The target was fluorescence recovery protein (RFP) from Pseudomonadota.

Target sequence: MHDLKWSAAEKKLAHHVFEAALTTELAEIMADFKARAAAITQPQEIWPLQEYLARKQREIDRKYDYRYSQLLFVFGQLIREERVQEAQLAGLSEEKLGYIRRSASL

Starting nanobody, numbered sequentially along the chain: EVQLVESGGGVVQPGGSLRLSCVASRILDEDSIMAWYRQTPGNQRDWLATINYKGVAIYADSVKGRFTVSRDNAKNTVYLQMNSLRPEDTALYYCRDTQDGYWGQGTLVTVSS

Predicted starting complex, target first:
């Protein structure tokens, strides 16, 4: 898995799918944060909100790892979470798609 | 585990309107931040709107001004009012508690002439 070759076309597709998923998840986090912030009425309620953001930052940093050695696992997780469909990755080799499917089953 | 049932989808002409409903299996309280999404075949789910228990709504730019989310906490229900519908709004629509990792079956909206 670590030494799979990525063609220029595959790198472009992977980058596009990865960035689209990340952008959407960040928009969701921002919207959730705004909604939570709008609901608080007391100053001490800001600290649970800080903890929420810290947790989300760690989740994003762990999930969205754009090293080519990790991308098949990233896409497997995104498919498992139903953030990405395999059809979006149809330009990848069948060998890569096979690894992604196996990773999505974990 | 929260079960959410979406309904109200159907076929509508461009420029038309639909109102979607999302009924939750548990009581929606101040921790319940609900959101609407849509998905077309071969694409990721797109976030559309989020609403807190006080009714404050946040919208994606793509639907701002055309879609309105609301909630009726007494009925454990969230609504999505969709106006000025376009063919590109054709999708499977889902609601979700933003803290929940599970998705329902969705409700299909088809906008065609």
């Amino acid at each position: 898995m670590h030494d799979l070759k990525w063609s220029a076309a595959e790198k472009k597709l992977a980058h596009h799918v990865f960035e689209a998923a990340l952008t959407t998840e960040l928009a969701e986090i921002m919207a959730d944060f705004k909604a939570r912030a709008a609901a608080i009425t007391q100053p001490q309620e800001i600290w649970p909100l800080q903890e929420y953001l810290a947790r989300k930052q760690r989740e994003i940093d762990r999930k969205y790892d754009y090293r080519y050695s990790q991308l098949l696992f990233v896409f497997g997780q995104l498919i498992r979470e139903e953030r990405v469909q395999e059809a979006q990755l149809a330009g990848l080799s069948e060998e890569k798609l096979g690894y992604i499917r196996r990773s999505a089953s974990l | 585990e929260v079960q959410l049932v979406e309904s109200g989808g159907g076929v509508v002409q461009p420029g038309g309107s639909l109102r979607l409903s999302c009924v939750a299996s548990r009581i929606l309280d101040e921790d319940s931040i609900m959101a609407w999404y849509r998905q077309t075949p071969g694409n990721q789910r797109d976030w559309l709107a989020t609403i807190n228990y006080k009714g404050v709504a946040i919208y994606a730019d793509s639907v701002k001004g055309r879609f309105t989310v609301s909630r009726d906490n007494a009925k454990n229900t969230v609504y999505l009012q969709m106006n000025s519908l376009r063919p590109e709004d054709t999708a499977l629509y889902y609601c979700r508690d933003t803290q929940d990792g599970y998705w329902g079956q969705g409700t299909l909206v088809t906008v065609s002439s």

All structures and binding effects described here were predicted by computation, and none is an experimental result.

## Mutant 1: Y53→G

The binder bearing Y53→G was predicted to engage the target far less tightly than the parent, the starting nanobody. Y53, in CDR2, had made no persistent contact with the target, so no lost interaction explained why the mutant could not be placed reliably. Glycine may have loosened the loop that presents the neighbouring N52 and V56.

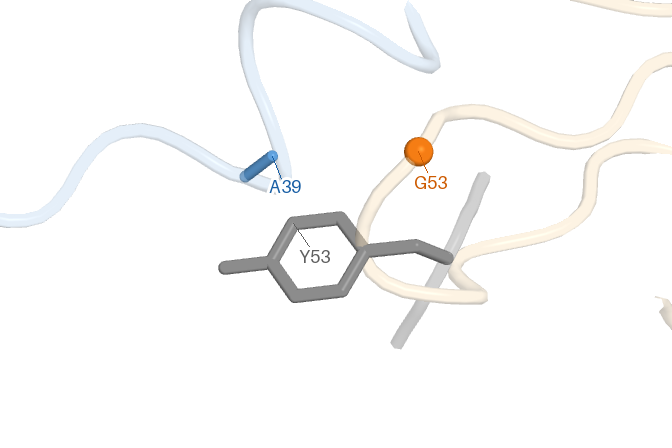
Y53→G beside target A39, with the old side chain in gray, the new residue in orange and the target in blue. Dashes in these pictures mark polar contacts in a single prediction; only those that persist from model to model count as bonds in the text.

## Mutant 2: I33→A

For I33→A, the computed verdict was much worse binding. I33, in CDR1, had rested against A35 and R36 on a target helix, and with alanine no dependable binding geometry emerged. A lone methyl group was presumably too short to cover this patch.

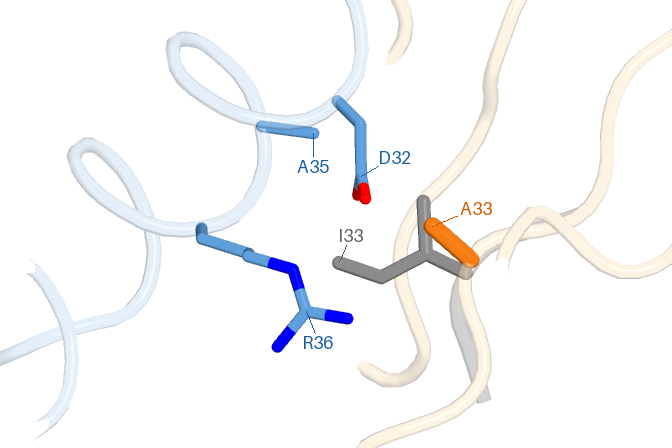
I33→A with target D32, A35 and R36.

## Mutant 3: T50→W

T50→W was predicted to be a setback. The compact threonine in CDR2 had lain against target A31, whereas the tryptophan mutant had no well-defined position on the target. A large indole ring was probably hard to accommodate so close to the helix.

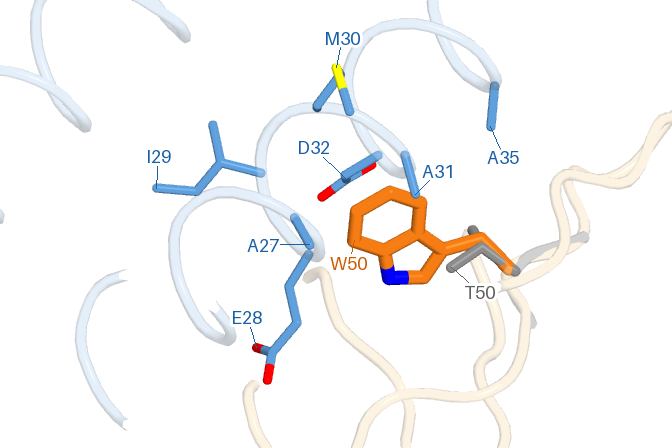
T50→W laid onto the parent's pose, with target A27 to D32 and A35.

## Mutant 4: T98→S

With T98→S, the binder was expected to hold the target less tightly than the parent did. T98, in CDR3, had formed a hydrogen bond to target D32, and the mutant's placement was uncertain. Since serine retains a hydroxyl, threonine's methyl group may have mattered too, by orienting that hydroxyl or adding packing.

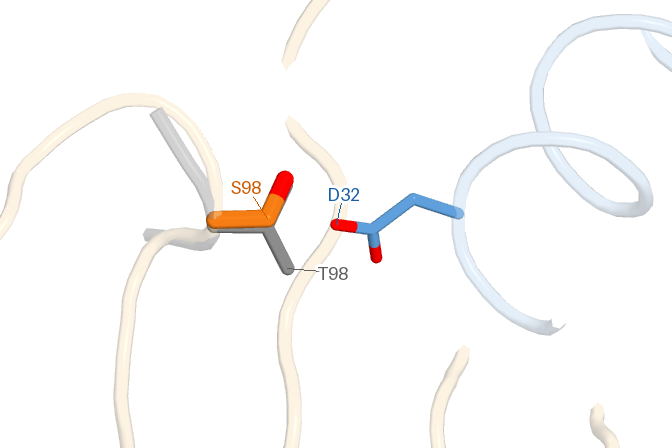
T98→S with target D32.

## Mutant 5: V56→A

The prediction for V56→A was markedly worse. V56, in CDR2, had packed against target A38, and shortening it left no trustworthy model of the complex. Because alanine on the target projects so little, the binder probably had to supply the reach for this nonpolar contact.

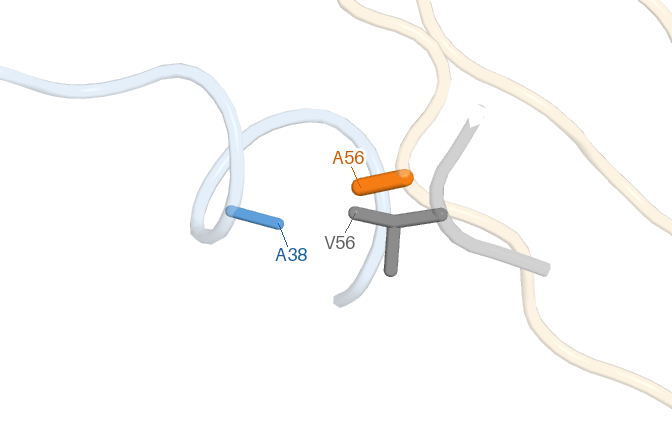
V56→A with target A38.

## Mutant 6: Q99→Y

Q99→Y was a likely loss in modelled affinity. Q99, in CDR3, had been hydrogen-bonded to target D32, but the tyrosine mutant settled into no clear arrangement. The rigid ring may have been unable to position a polar group as the flexible glutamine had.

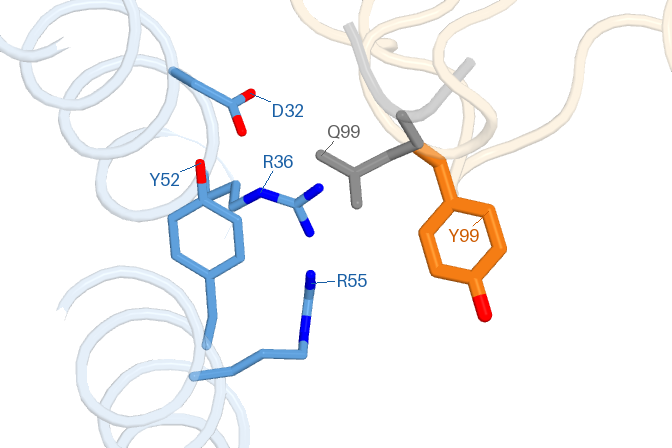
Q99→Y with target D32, R36, Y52 and R55.

## Mutant 7: Q99→E

The binder carrying Q99→E was predicted to engage the target more tightly than the parent. Glutamate gave up the hydrogen bond to target D32 and put a like charge near it, but formed salt bridges with target R36, R55 and K56. Attraction to this basic cluster apparently outweighed the repulsion, with little change in side-chain shape. This mutant became the parent.

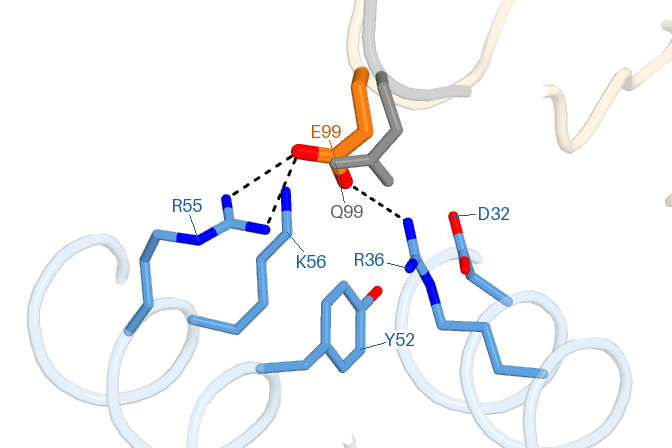
Q99→E with target D32, R36, Y52, R55 and K56.

## Mutant 8: N52→F

For N52→F, the calculation pointed to far weaker binding. N52, in CDR2, had both packed against target A35 and hydrogen-bonded to its backbone; the mutant could not be positioned with any certainty. Phenylalanine cannot make that bond, and its bulk may also have crowded the helix.

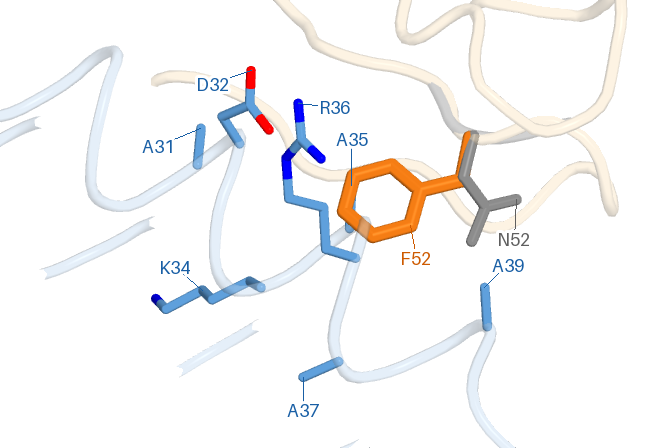
N52→F laid onto the parent's pose, with target A31, D32, K34 to A37 and A39.

## Mutant 9: E99→D

E99→D was predicted to be a large step backward. The parent's salt bridges from E99 to target R36, R55 and K56 gave way to an unresolved binding mode. Aspartate keeps the charge but is shorter by a methylene, so it may have fallen short of the basic cluster while still being repelled by target D32.

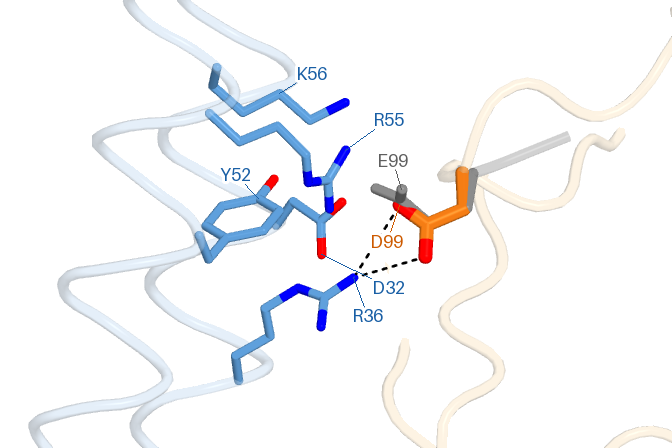
E99→D with target D32, R36, Y52, R55 and K56.

## Mutant 10: T98→A

With T98→A, the binder was expected to grip the target much less firmly than the parent. Alanine removed the hydroxyl that had bonded to target D32, and no convincing complex resulted. Together with the serine mutant, which had an earlier parent, this suggested that both the hydroxyl and the branched shape of threonine were useful.

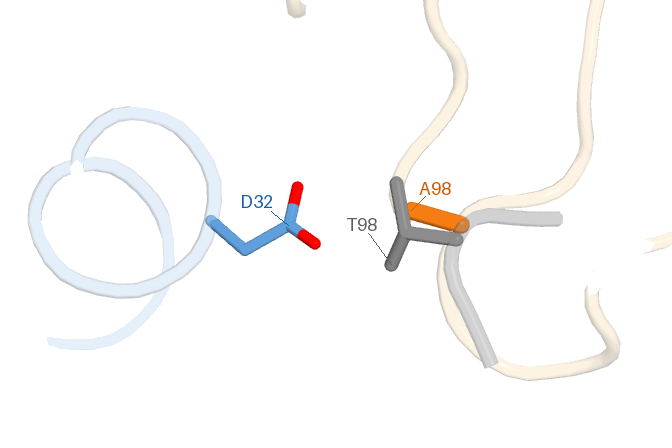
T98→A with target D32.

## Mutant 11: E30→R

The computed verdict on E30→R was better binding. E30, in CDR1, had no lasting contact with the target, whereas arginine formed a salt bridge with target E45. The long, positive side chain seemed to extend the interface to an acidic residue that glutamate could only have repelled. The mutation was carried forward with Q99→E.

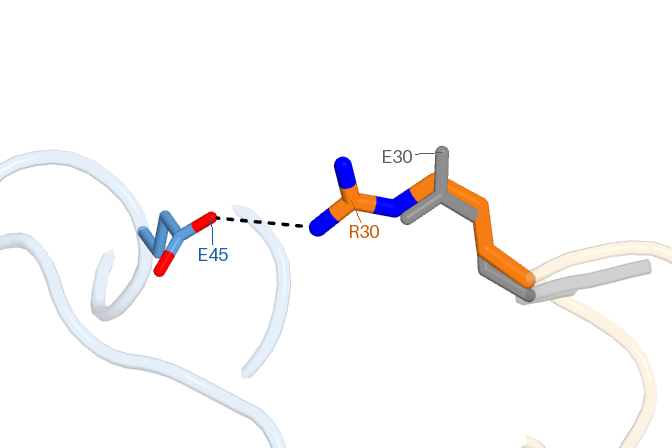
E30→R with target E45.

## Mutant 12: R30→Y

R30→Y was likely a major setback for predicted affinity. It removed the new salt bridge to target E45, and the binder's location became uncertain. Tyrosine is large and can donate a hydrogen bond, so its showing, like glutamate's, suggested that positive charge was what this position favored.

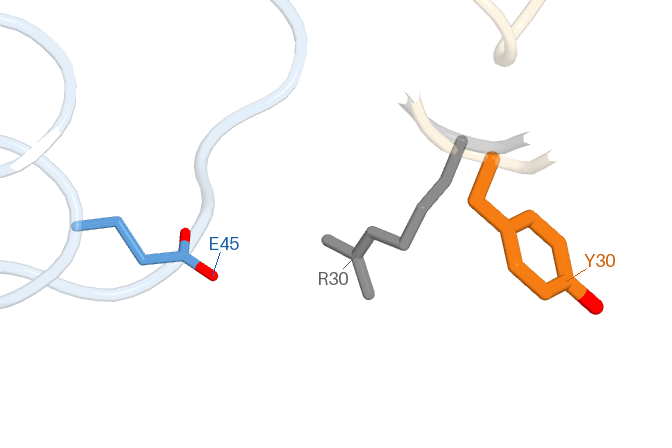
R30→Y with target E45.

## Mutant 13: E99→F

The binder bearing E99→F was modelled as engaging the target far less tightly than the parent. Phenylalanine replaced the salt bridges to target R36, R55 and K56 with no sustained contact. Elsewhere, a hydrogen bond from the backbone of binder T40 to target Q85 disappeared. As with tyrosine, an aromatic ring appeared ill suited to these charged surroundings.

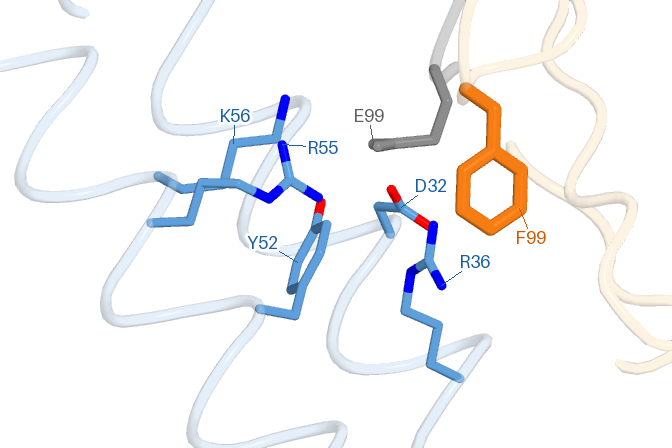
E99→F with target D32, R36, Y52, R55 and K56.

## Mutant 14: I33→K

For I33→K, the prediction was much worse. In this parent I33 packed against target D32, A35 and R36, while the lysine mutant yielded no reliable arrangement. Although lysine could in principle pair with D32, it would also bring positive charge near R36. With the alanine result, this implied a need for substantial nonpolar bulk.

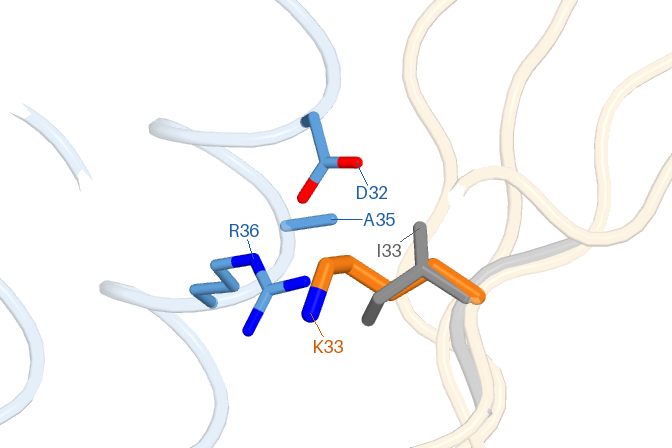
I33→K laid onto the parent's pose, with target D32, A35 and R36.

## Mutant 15: T50→V

T50→V was expected to be a setback for binding. Valine packed against target A31 just as threonine had, and the backbone of binder G42 gained a hydrogen bond to target Q85, so the contacts did not explain the decline. Since valine nearly matches threonine in shape, the hydroxyl, also absent from tryptophan's side chain, may have mattered.

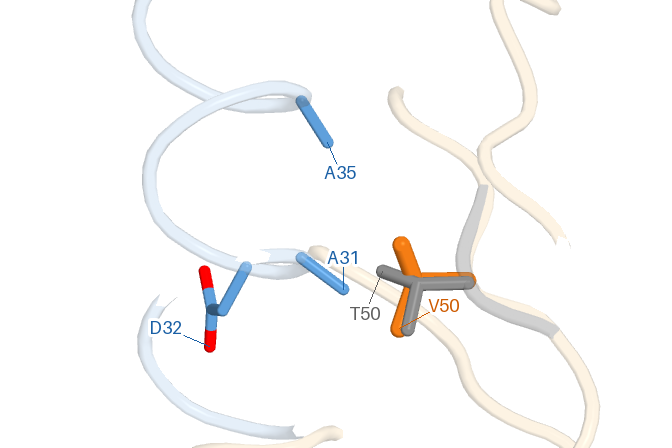
T50→V with target A31, D32 and A35.

## Mutant 16: I58→S

With I58→S, the binder was predicted to hold the target more tightly than the parent did. I58, in CDR2, had packed against target A31 and K34; serine kept only the contact with A31. The backbone of binder G42 gained a hydrogen bond to target Q85, while binder K54 lost one to the backbone of target A39.

These changes did not readily account for the gain, particularly as the G42 bond had also appeared with T50→V. A smaller, polar residue may have let the binder settle more comfortably on the helix. The mutation was retained.

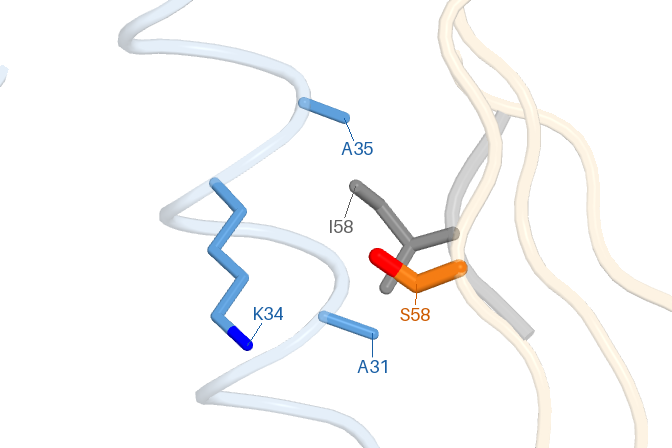
I58→S with target A31, K34 and A35.

## The final design and the target's preferences

The best design overall carried E30→R + I58→S + Q99→E. It was predicted to bind far better than the starting nanobody, through a confidently modelled interface.

Final sequence: EVQLVESGGGVVQPGGSLRLSCVASRILDRDSIMAWYRQTPGNQRDWLATINYKGVASYADSVKGRFTVSRDNAKNTVYLQMNSLRPEDTALYYCRDTEDGYWGQGTLVTVSS

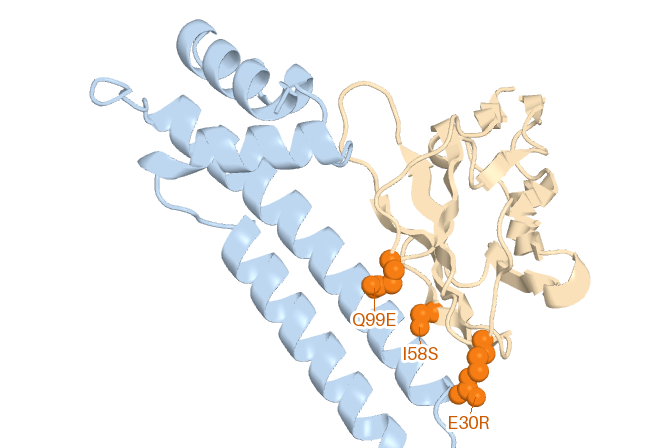
The final complex, with the target in pale blue, the binder in pale orange and the side chains that differ from the start as orange spheres.

The predictions favored a close fit along the alanine-rich target helix from A27 to A39. On the binder, this meant sizeable nonpolar residues at I33, against target D32, A35 and R36, and at V56, against target A38. Target A31 was best met by compact, hydroxyl-bearing T50 and S58. N52 supplied a hydrogen bond to the backbone of target A35, and T98 one to target D32. Y53 was also worth keeping, and in the final model it touched target A39.

Around this core, the predictions favored complementary charges with sufficient reach: binder R30 for target E45, and binder E99 for the basic cluster, of which R36 and R55 remained its partners in the final model.

The binder's framework also contributed, although it was never mutated. Y37 and W47 lay against the region of target E28, and Q44 bonded to target A20, A21, T24 and Q88. Binder Q39, T40, G42 and N43 gathered around target Q85, while R45 and W103 met the target's E81 to R83 segment.

The predictions weighed against aromatic residues at binder positions 30, 50, 52 and 99, lysine at 33, and truncation at 33, 53, 56 and 98. Even the conservative T50→V, T98→S and E99→D lowered predicted affinity, suggesting that this target was sensitive to the exact length, branching and polarity of the side chains facing it.